A phenylalanine on one helix of this Shewanella acyl carrier protein offered a broad, greasy ring to the nanobody designed against it.

The target sequence: MTINDVTNFIIDYVRQHLEDDSQIIDENCNFVSTGYLDSFAILSLIMTLESQYEIKFAPSELAESELQVIGNLAQVVVNKIAGRD

The starting nanobody: QVQLQESGGGLVQPGGSLRLSCAASGSIFIIDVMGWYRQDPGKGRELVALINTGGRIKYAGSVKGRFTISRDNAKNTVYLEMSSLKPEDTAVYYCNALRLNSGGLFDFFWGQGTQVTVSS

In silico complex, binder last:
Amino acid sequence: MTINDVTNFIIDYVRQHLEDDSQIIDENCNFVSTGYLDSFAILSLIMTLESQYEIKFAPSELAESELQVIGNLAQVVVNKIAGRD
Amino acid sequence: QVQLQESGGGLVQPGGSLRLSCAASGSIFIIDVMGWYRQDPGKGRELVALINTGGRIKYAGSVKGRFTISRDNAKNTVYLEMSSLKPEDTAVYYCNALRLNSGGLFDFFWGQGTQVTVSS
């Protein structure tokens, strides 16, 4: 599982939640500040990532605004996949 | 510290009904999104239903028309009324919650789960 695989998964998730498919979604997108994902979609994304990649997030782990950027979140996912715990 | 406590699970026959409840304790703020996910052994978690403070609701297609989610904002409590239950609804049902903080930060929470078994 590469950073690109996870990044594309999150990009596709964000794209599916937009009514307008003309938006450019890449790894630099902040899915909270853009308003692209509401609180529903954020919770669902977290649960989907945990299920898809068999990982767990701690409650405080995602409290940092940098992790609302697709590429940064994808890196956290990749790191957890690589972890042994 | 916010903790989620589910209740209302159990054994029921096909076609039966159950009502799940989940209360969030330890928060003085209304939880932005509450909802339910379920997990069957050997499968990942599946979204069941979500509800926000304003009453906007999302259901999984597999439960739409049979399950009803509701919440009491003052109690930070979410309910799932399940009817027309089928054996494929058998799972551990987890309460989930998300709270958005100012500045775009968010906290999320999971419950311990409650077993729902639909069997003759």
């Amino acid at each position: 599982m590469t950073i690109n695989d996870v990044t594309n998964f999150i990009i596709d998730y964000v794209r599916q939640h937009l009514e307008d498919d003309s938006q450019i979604i890449d790894e630099n997108c902040n899915f909270v500040s853009t308003g692209y994902l509401d609180s529903f979609a954020i919770l669902s994304l977290i649960m989907t990532l945990e299920s898809q990649y068999e990982i767990k997030f701690a409650p405080s782990e995602l409290a940092e605004s940098e992790l609302q950027v697709i590429g940064n979140l994808a890196q956290v996912v990749v790191n957890k996949i690589a972890g042994r715990d | 510290q916010v903790q989620l406590q589910e209740s209302g699970g159990g054994l029921v026959q096909p076609g039966g009904s159950l009502r799940l409840s989940c209360a969030a304790s330890g928060s003085i703020f209304i939880i932005d999104v509450m909802g339910w996910y379920r997990q069957d052994p050997g499968k990942g978690r599946e979204l069941v239903a979500l509800i926000n403070t304003g009453g906007r609701i999302k259901y999984a297609g597999s439960v739409k028309g049979r399950f009803t989610i509701s919440r009491d904002n003052a109690k930070n409590t979410v309910y799932l009324e399940m009817s027309s239950l089928k054996p494929e609804d058998t799972a551990v049902y987890y309460c989930n919650a998300l709270r958005l903080n100012s500045g775009g930060l968010f906290d999320f929470f999971w419950g311990q789960g409650t077993q729902v078994t639909v069997s003759s």

Structures and binding effects alike were computed from modelled interfaces, and none was measured. Residues are numbered sequentially along each chain, not by an antibody scheme.

That phenylalanine, the target's F40, was surrounded by the binder's V33 from CDR1 and L50, N52, R56 and K58 from CDR2. The binder's CDR3 laid L98, F106 and F108 across a hydrophobic patch formed by the target's I42, L43, I46, F57 and L62. Salt bridges joined binder R56 to target D38 and binder R45 to target E50. Each variant was built on the best design so far, the baseline, and compared with it.

When L98G, G103L and F108R were put into the binder's CDR3, predicted affinity fell. L98 had rested on the target's I42 and L43, and F108 on its I46, F57 and L62, while G103 had no steady partner. The variant could not be placed reliably. Removing one hydrophobic side chain and giving another a charge plausibly spoiled the fit to this patch, though the edits were not tested separately.

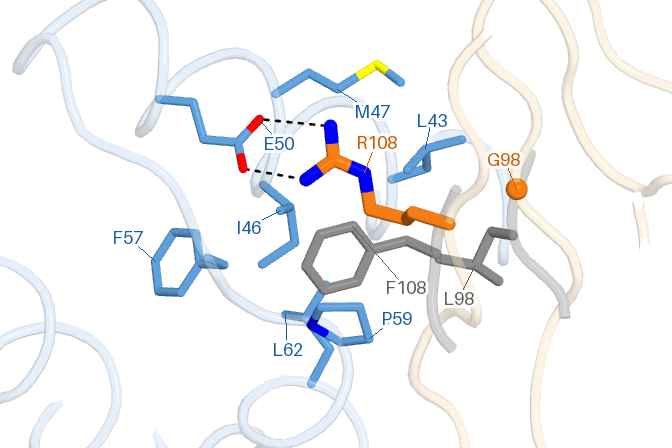
F108R and L98G near the target's L43, I46, F57 and L62, with old side chains gray, new ones orange and target residues blue. The close-ups each come from a single predicted structure, whose polar contacts are dashed; some don't hold up in repeat predictions, and the text doesn't count them.

If L50I was made in CDR2, the binder was predicted to bind better. Leucine had met only the target's F40, whereas isoleucine, which branches closer to the backbone, also reached L43 and M47. The pose shifted: the binder's K58 moved from target F40 to S44 and M47, its Y37 left M47, and its L98 left I42. The wider hydrophobic contact at position 50 probably explained the gain, and this variant became the baseline.

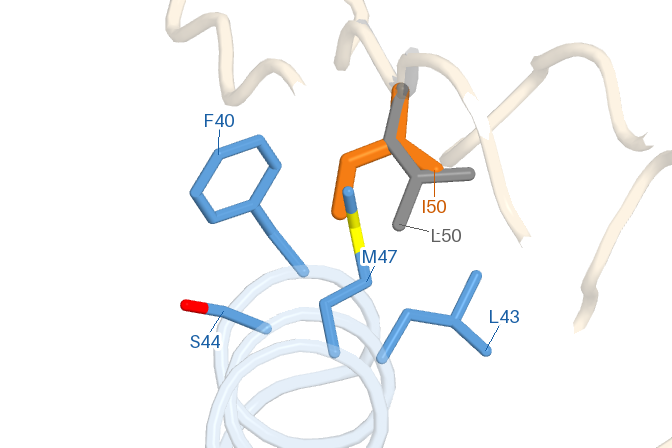
L50I beside the target's F40, L43 and M47, with the old binder laid onto the new pose.

The F106N edit in CDR3 spared predicted affinity. Phenylalanine had leaned on the target's I42, while the small, polar asparagine only grazed A63 and Q68. The binder's G104 lost its backbone hydrogen bond to target Q68 and L105 left target S65, but F108 picked up target L43. Apparently the ring was dispensable in this pose. The baseline kept F106.

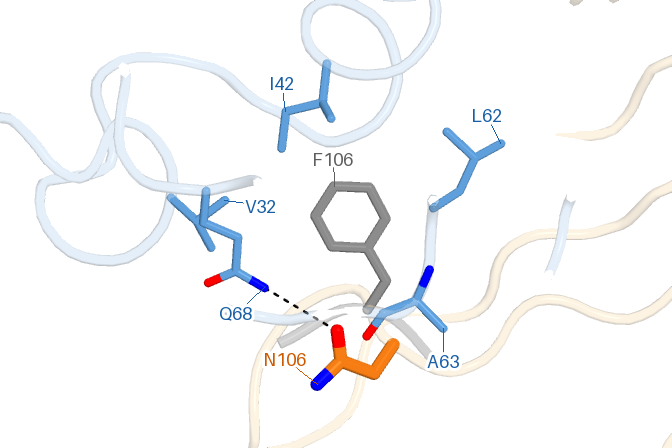
F106N among the target's I42, L62, A63 and Q68.

The computed read on N52W, Y59I and G104H was a large loss in affinity. In the binder's CDR2, N52 had sat against the target's F40 and Y59 had brushed M47; in CDR3, G104 had bonded to target Q68. No dependable pose emerged. Tryptophan may have crowded F40, but the other edits could equally have contributed.

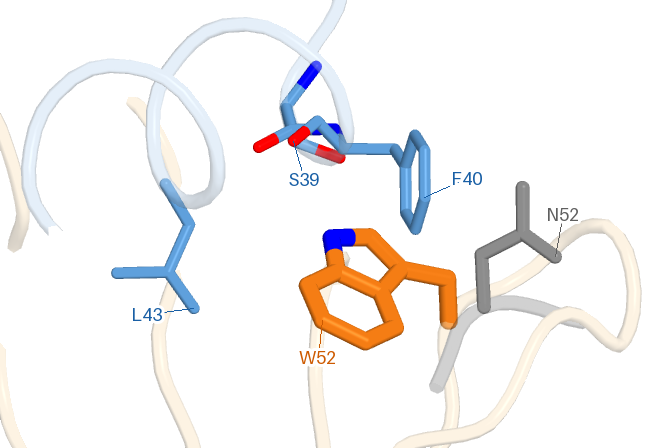
N52W next to the target's S39, F40 and L43.

When N52K, R56F and L105I went into the binder, predicted affinity dropped sharply. N52 and R56 had both touched the target's F40, R56 had paired with D38, and L105 had lain against S65. The new contacts could not be modelled with confidence. The edits brought a charge beside F40 and removed the partner of D38, either of which might have mattered.

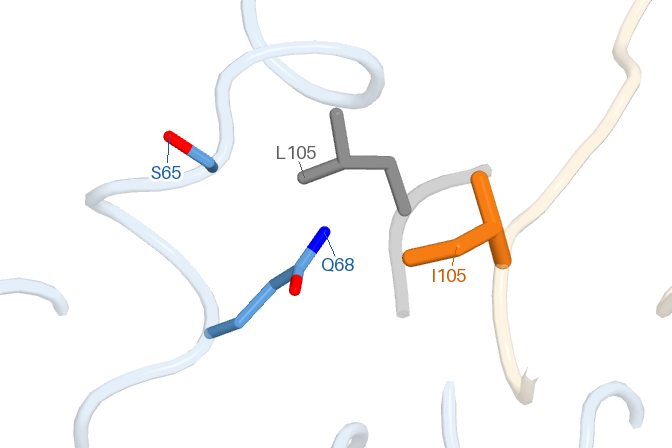
L105I near the target's S65 and Q68, with the variant laid onto the earlier design's pose.

If K58M and G104V were made, the binder was expected to bind far worse. K58 had stretched along the target's S44 and M47 and hydrogen-bonded to T48, and G104 had held Q68 through its backbone. Methionine lacks lysine's amino group, and valine restricts a backbone that glycine leaves flexible. With no trustworthy pose, however, the cause stayed open.

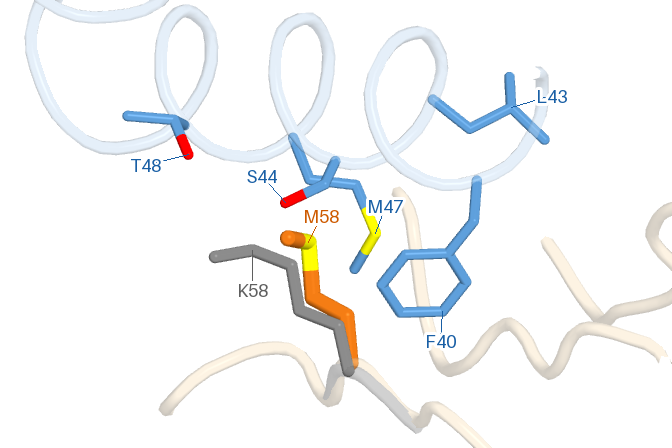
K58M near the target's S44, M47 and T48, with the variant laid onto the earlier design's pose.

The R56M and F106V edits compromised predicted affinity. Methionine could not replace the salt bridge from binder R56 to target D38, and valine offered less reach than F106 had toward target I42. The variant's position was uncertain. Since asparagine had been tolerated at binder position 106, losing the ring alone was an unlikely explanation.

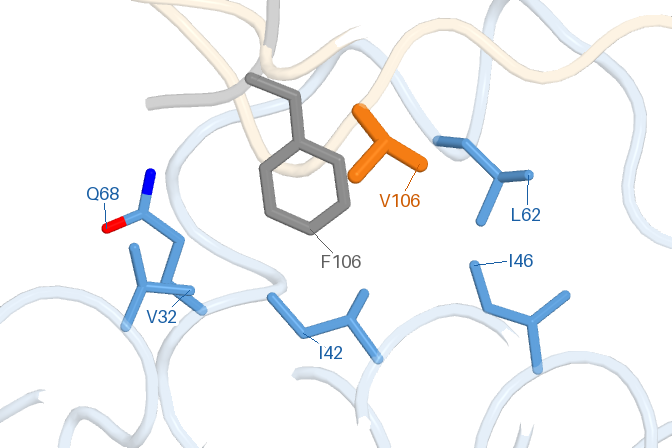
F106V facing the target's V32, I42 and L62.

For K58A with L98F, the computed read was a large gain in affinity. Alanine gave up lysine's hydrogen bond to the target's T48 and only skimmed F40, S44 and M47. Phenylalanine met the same target residues as leucine had, S39 and L43. The binder's F106 gained target L62, while its V33 left L43 and its L105 left S65. Trimming a long, charged side chain may have eased the approach, and the larger ring may have filled its space better. Neither edit could claim the credit alone, and both entered the baseline.

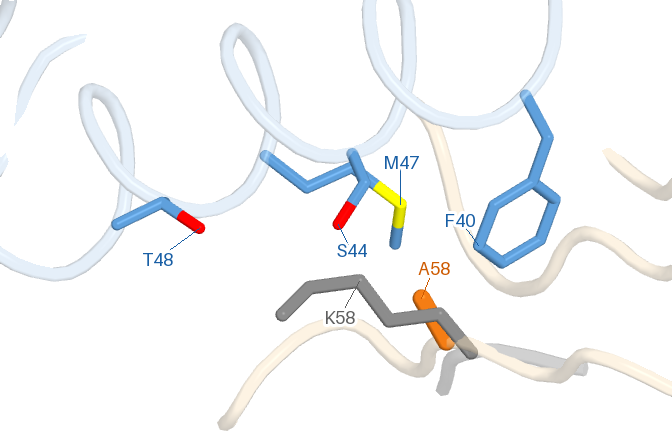
K58A opposite the target's F40, S44, M47 and T48.

When I57T and F106Y were put into the binder, predicted affinity rose. Position 57 in CDR2 stayed at the fringe of the target's F40. Tyrosine kept phenylalanine's contacts with target V32, I42 and L62 but not Q68, and binder R56 lost its salt bridge to target D38. The contacts did not explain the gain, although both edits added a hydroxyl that could suit a partly exposed position. Both were carried forward.

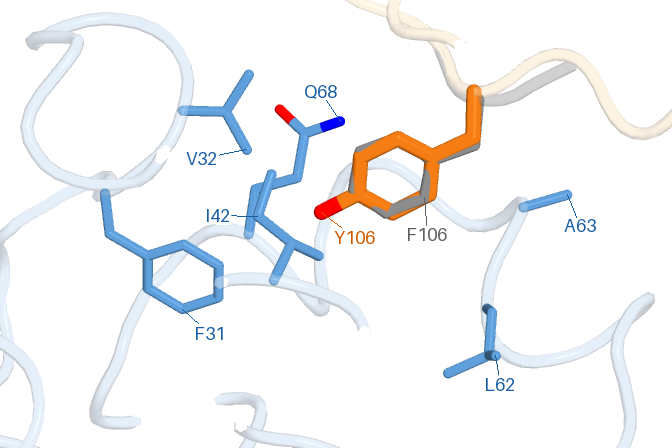
F106Y among the target's V32, I42, L62 and Q68.

If T57W and F98Y were made, the binder was predicted to bind worse. Tryptophan, like threonine, hardly reached the target's F40. Tyrosine kept target L43 but lost S39, and the binder's Y106 left target V32 while its V33 regained L43. The extra hydroxyl at position 98 may have fitted poorly, though the bulky tryptophan could not be ruled out.

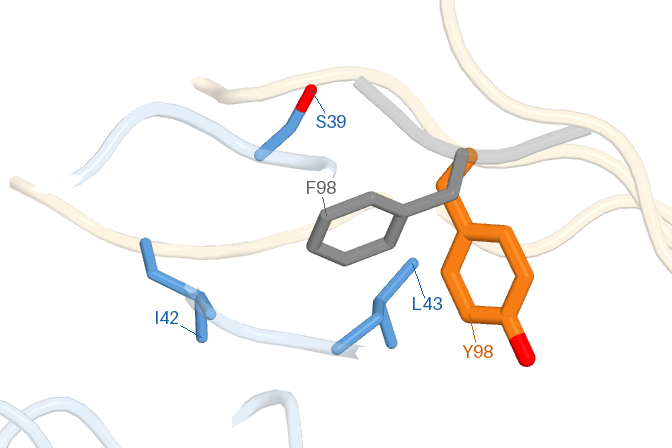
F98Y beside the target's S39, I42 and L43.

The R56Q edit in CDR2 left predicted affinity about unchanged. Glutamine lay against the target's F40 just as arginine had. The salt bridge to target D38 was already gone, so the charge seemed to add little by this stage. The baseline retained R56.

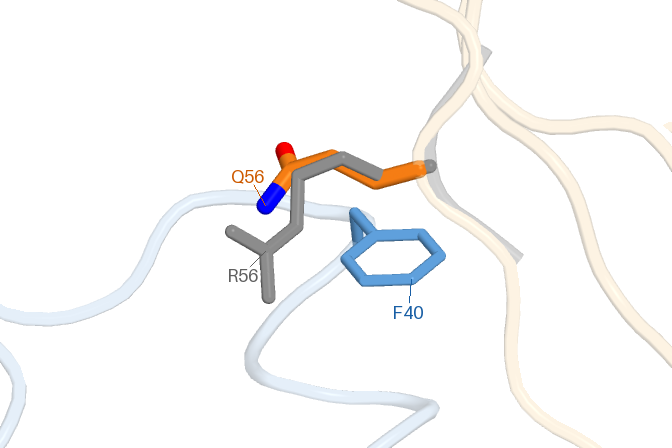
R56Q against the target's F40.

The computed read on I50Q with L100F was a steep loss in affinity. The binder's I50 had spanned the target's F40, L43 and M47, and L100 in CDR3 had touched V32. The variant found no convincing pose. A polar amide would be costly to bury among those hydrophobic residues, and the new ring at position 100 may also have been awkward.

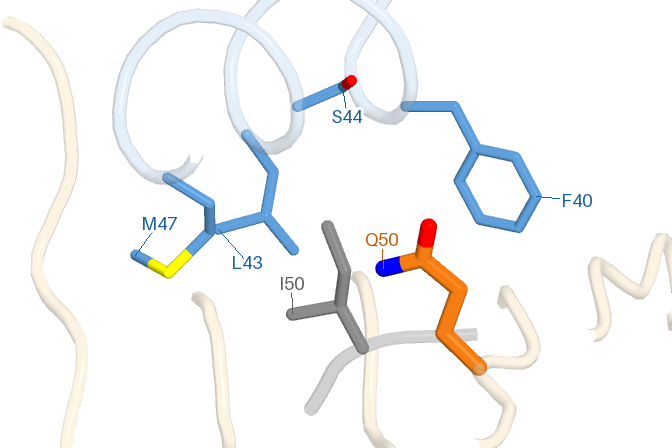
I50Q facing the target's F40, L43 and M47.

When I30S, R56Q and L100I were put into the binder, predicted affinity rose. Position 30 in CDR1 made no lasting contact before or after, and Q56 kept the target's F40. Where leucine at position 100 had touched only target V32, isoleucine also reached S39 and I42. With R56Q neutral by itself, L100I was the likeliest source of the gain, though I30S might have helped indirectly. All three joined the baseline.

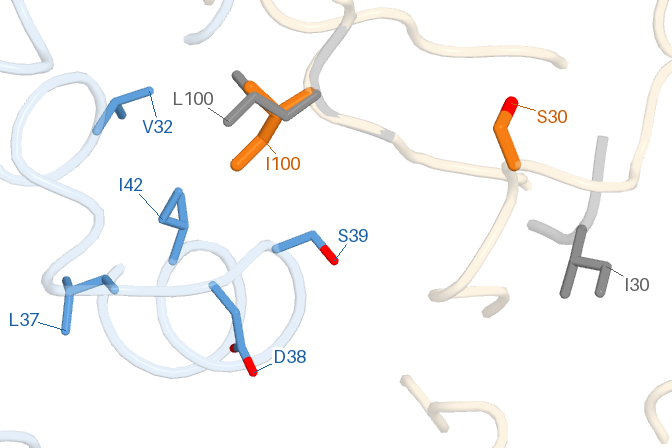
L100I and I30S, shown with the target's V32, S39 and I42.

If V33I, T57I and F108Y were made, the binder was expected to bind worse. The larger I33 met the same target residues as valine, S39 and F40, and position 57 remained peripheral. Binder F108, which by now covered the target's P59 and L62, lost L62 on becoming tyrosine. That was a plausible cause, but reversing I57T could also have cost something.

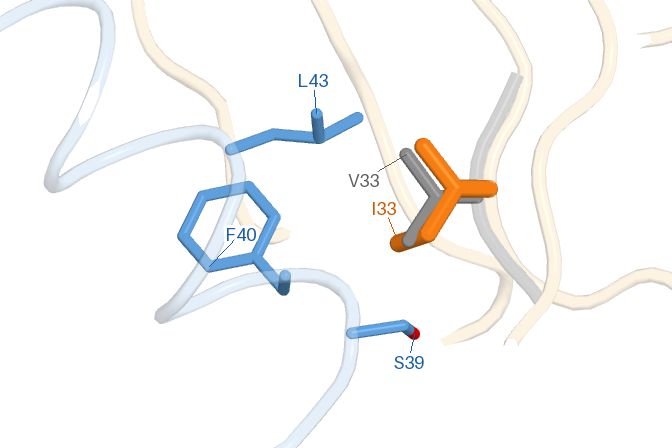
V33I beside the target's S39, F40 and L43.

The D32T, G104H and F108L edits severely compromised predicted affinity. The binder's T32, in CDR1, made a hydrogen bond to target S39, which aspartate had only brushed. H104 bonded to the backbone of target A63 in place of Q68, and L108 kept target P59 but lost L62. Binder F98 also left target S39, and I100 left V32 and I42. New hydrogen bonds, and added contacts from binder V33 and A58, apparently could not repay the looser CDR3 packing.

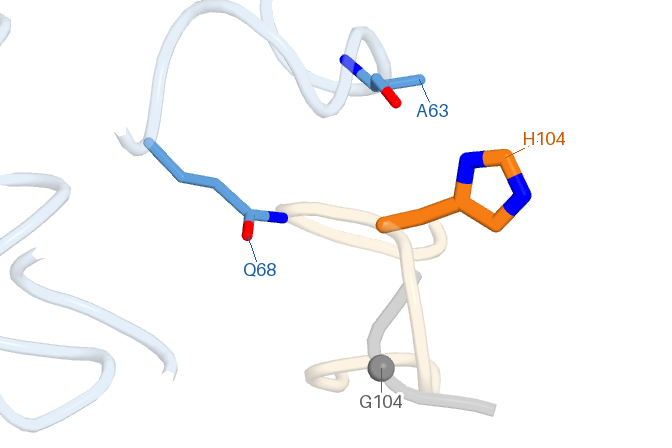
G104H near the target's A63 and Q68, with the old binder laid onto the new pose.

For G104R, the computed read was no real difference in affinity. Arginine preserved the backbone hydrogen bond to the target's Q68, lay against V32 and bonded to that residue's backbone. Immobilizing a long, charged side chain may have cancelled the benefit. Glycine was evidently not essential here, but it stayed in the baseline.

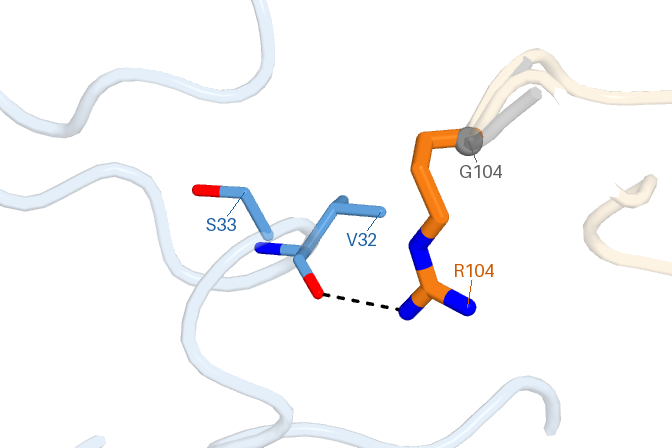
G104R alongside the target's V32 and S33.

When F98H was put into the binder, predicted affinity fell steeply. Histidine still touched the target's S39 and L43, but the rest of CDR3 loosened: I100 left target I42, Y106 left Q68, which it had regained, and F108 left P59. The binder's V33 and R45 picked up target L43 and P59, respectively. This single edit suggested that position 98 needed a nonpolar side chain, since a smaller, more polar ring could not substitute.

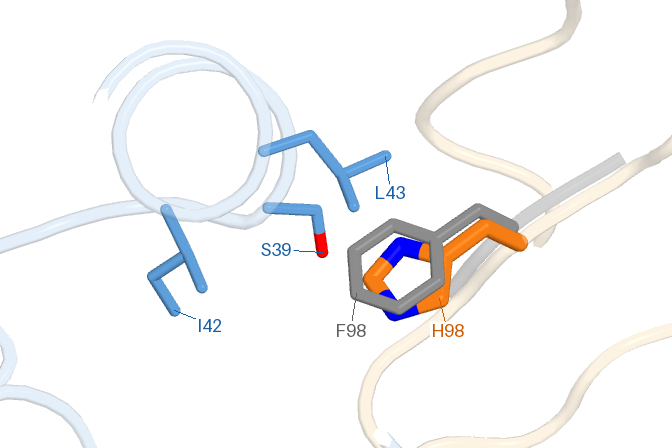
F98H beside the target's S39, I42 and L43.

If Y59A and I100Y were made, the binder was predicted to bind worse. Position 59 only grazed the target's M47 either way. Tyrosine at position 100 kept target V32 but lost S39 and I42, and binder Y106 slipped off target Q68. The ring probably could not enter the space that isoleucine had filled, although Y59A may have shared the blame.

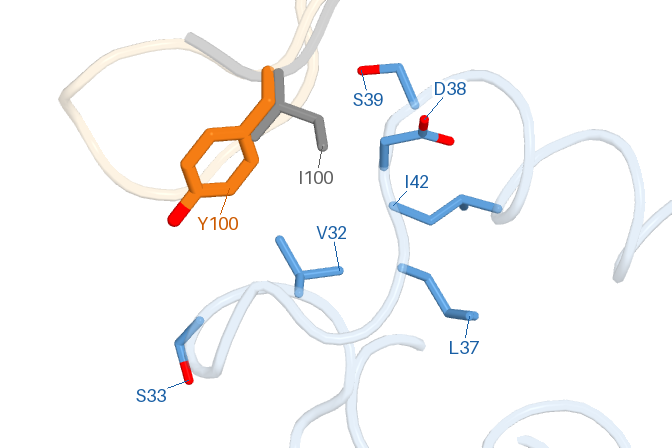
I100Y near the target's V32, S39 and I42.

The best design overall therefore carried I30S, L50I, R56Q, I57T, K58A, L98F, L100I and F106Y. It was predicted to bind far better than the starting nanobody, and its interface was modelled with confidence.

Its sequence: QVQLQESGGGLVQPGGSLRLSCAASGSIFSIDVMGWYRQDPGKGRELVAIINTGGQTAYAGSVKGRFTISRDNAKNTVYLEMSSLKPEDTAVYYCNAFRINSGGLYDFFWGQGTQVTVSS

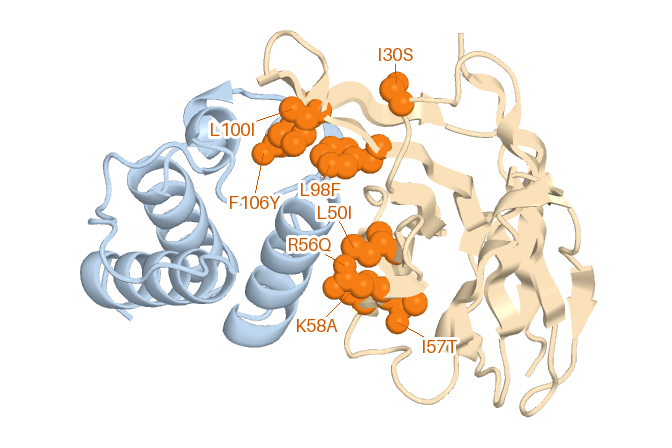
The whole final complex, with the target pale blue, the binder pale orange and the side chains that differ from the start as orange spheres.

For this target, the predictions favored close hydrophobic packing from both CDR2 and CDR3. The best-supported choices, each tested by a single edit, were isoleucine at binder position 50, across the target's F40, L43 and M47, and phenylalanine at 98, against its S39 and L43. Combined edits pointed to isoleucine at 100 for the target's V32, S39 and I42, tyrosine at 106 for its V32, I42, L62 and Q68, phenylalanine at 108 for its P59 and L62, and a small residue at 58. The binder's V33, N52 and Q56 completed the ring around target F40, and its framework added L47 on target M47, Y37 and W110 on target P59, and a salt bridge from E46 to target K56.

The predictions argued most clearly against a polar ring at binder position 98. Less directly, they disfavored a polar residue at 50, aromatic rings at 100, and replacing N52 or F108. Positions 56 and 104 each tolerated a change in charge, and added hydrogen bonds brought no predicted gain in the variants that made them.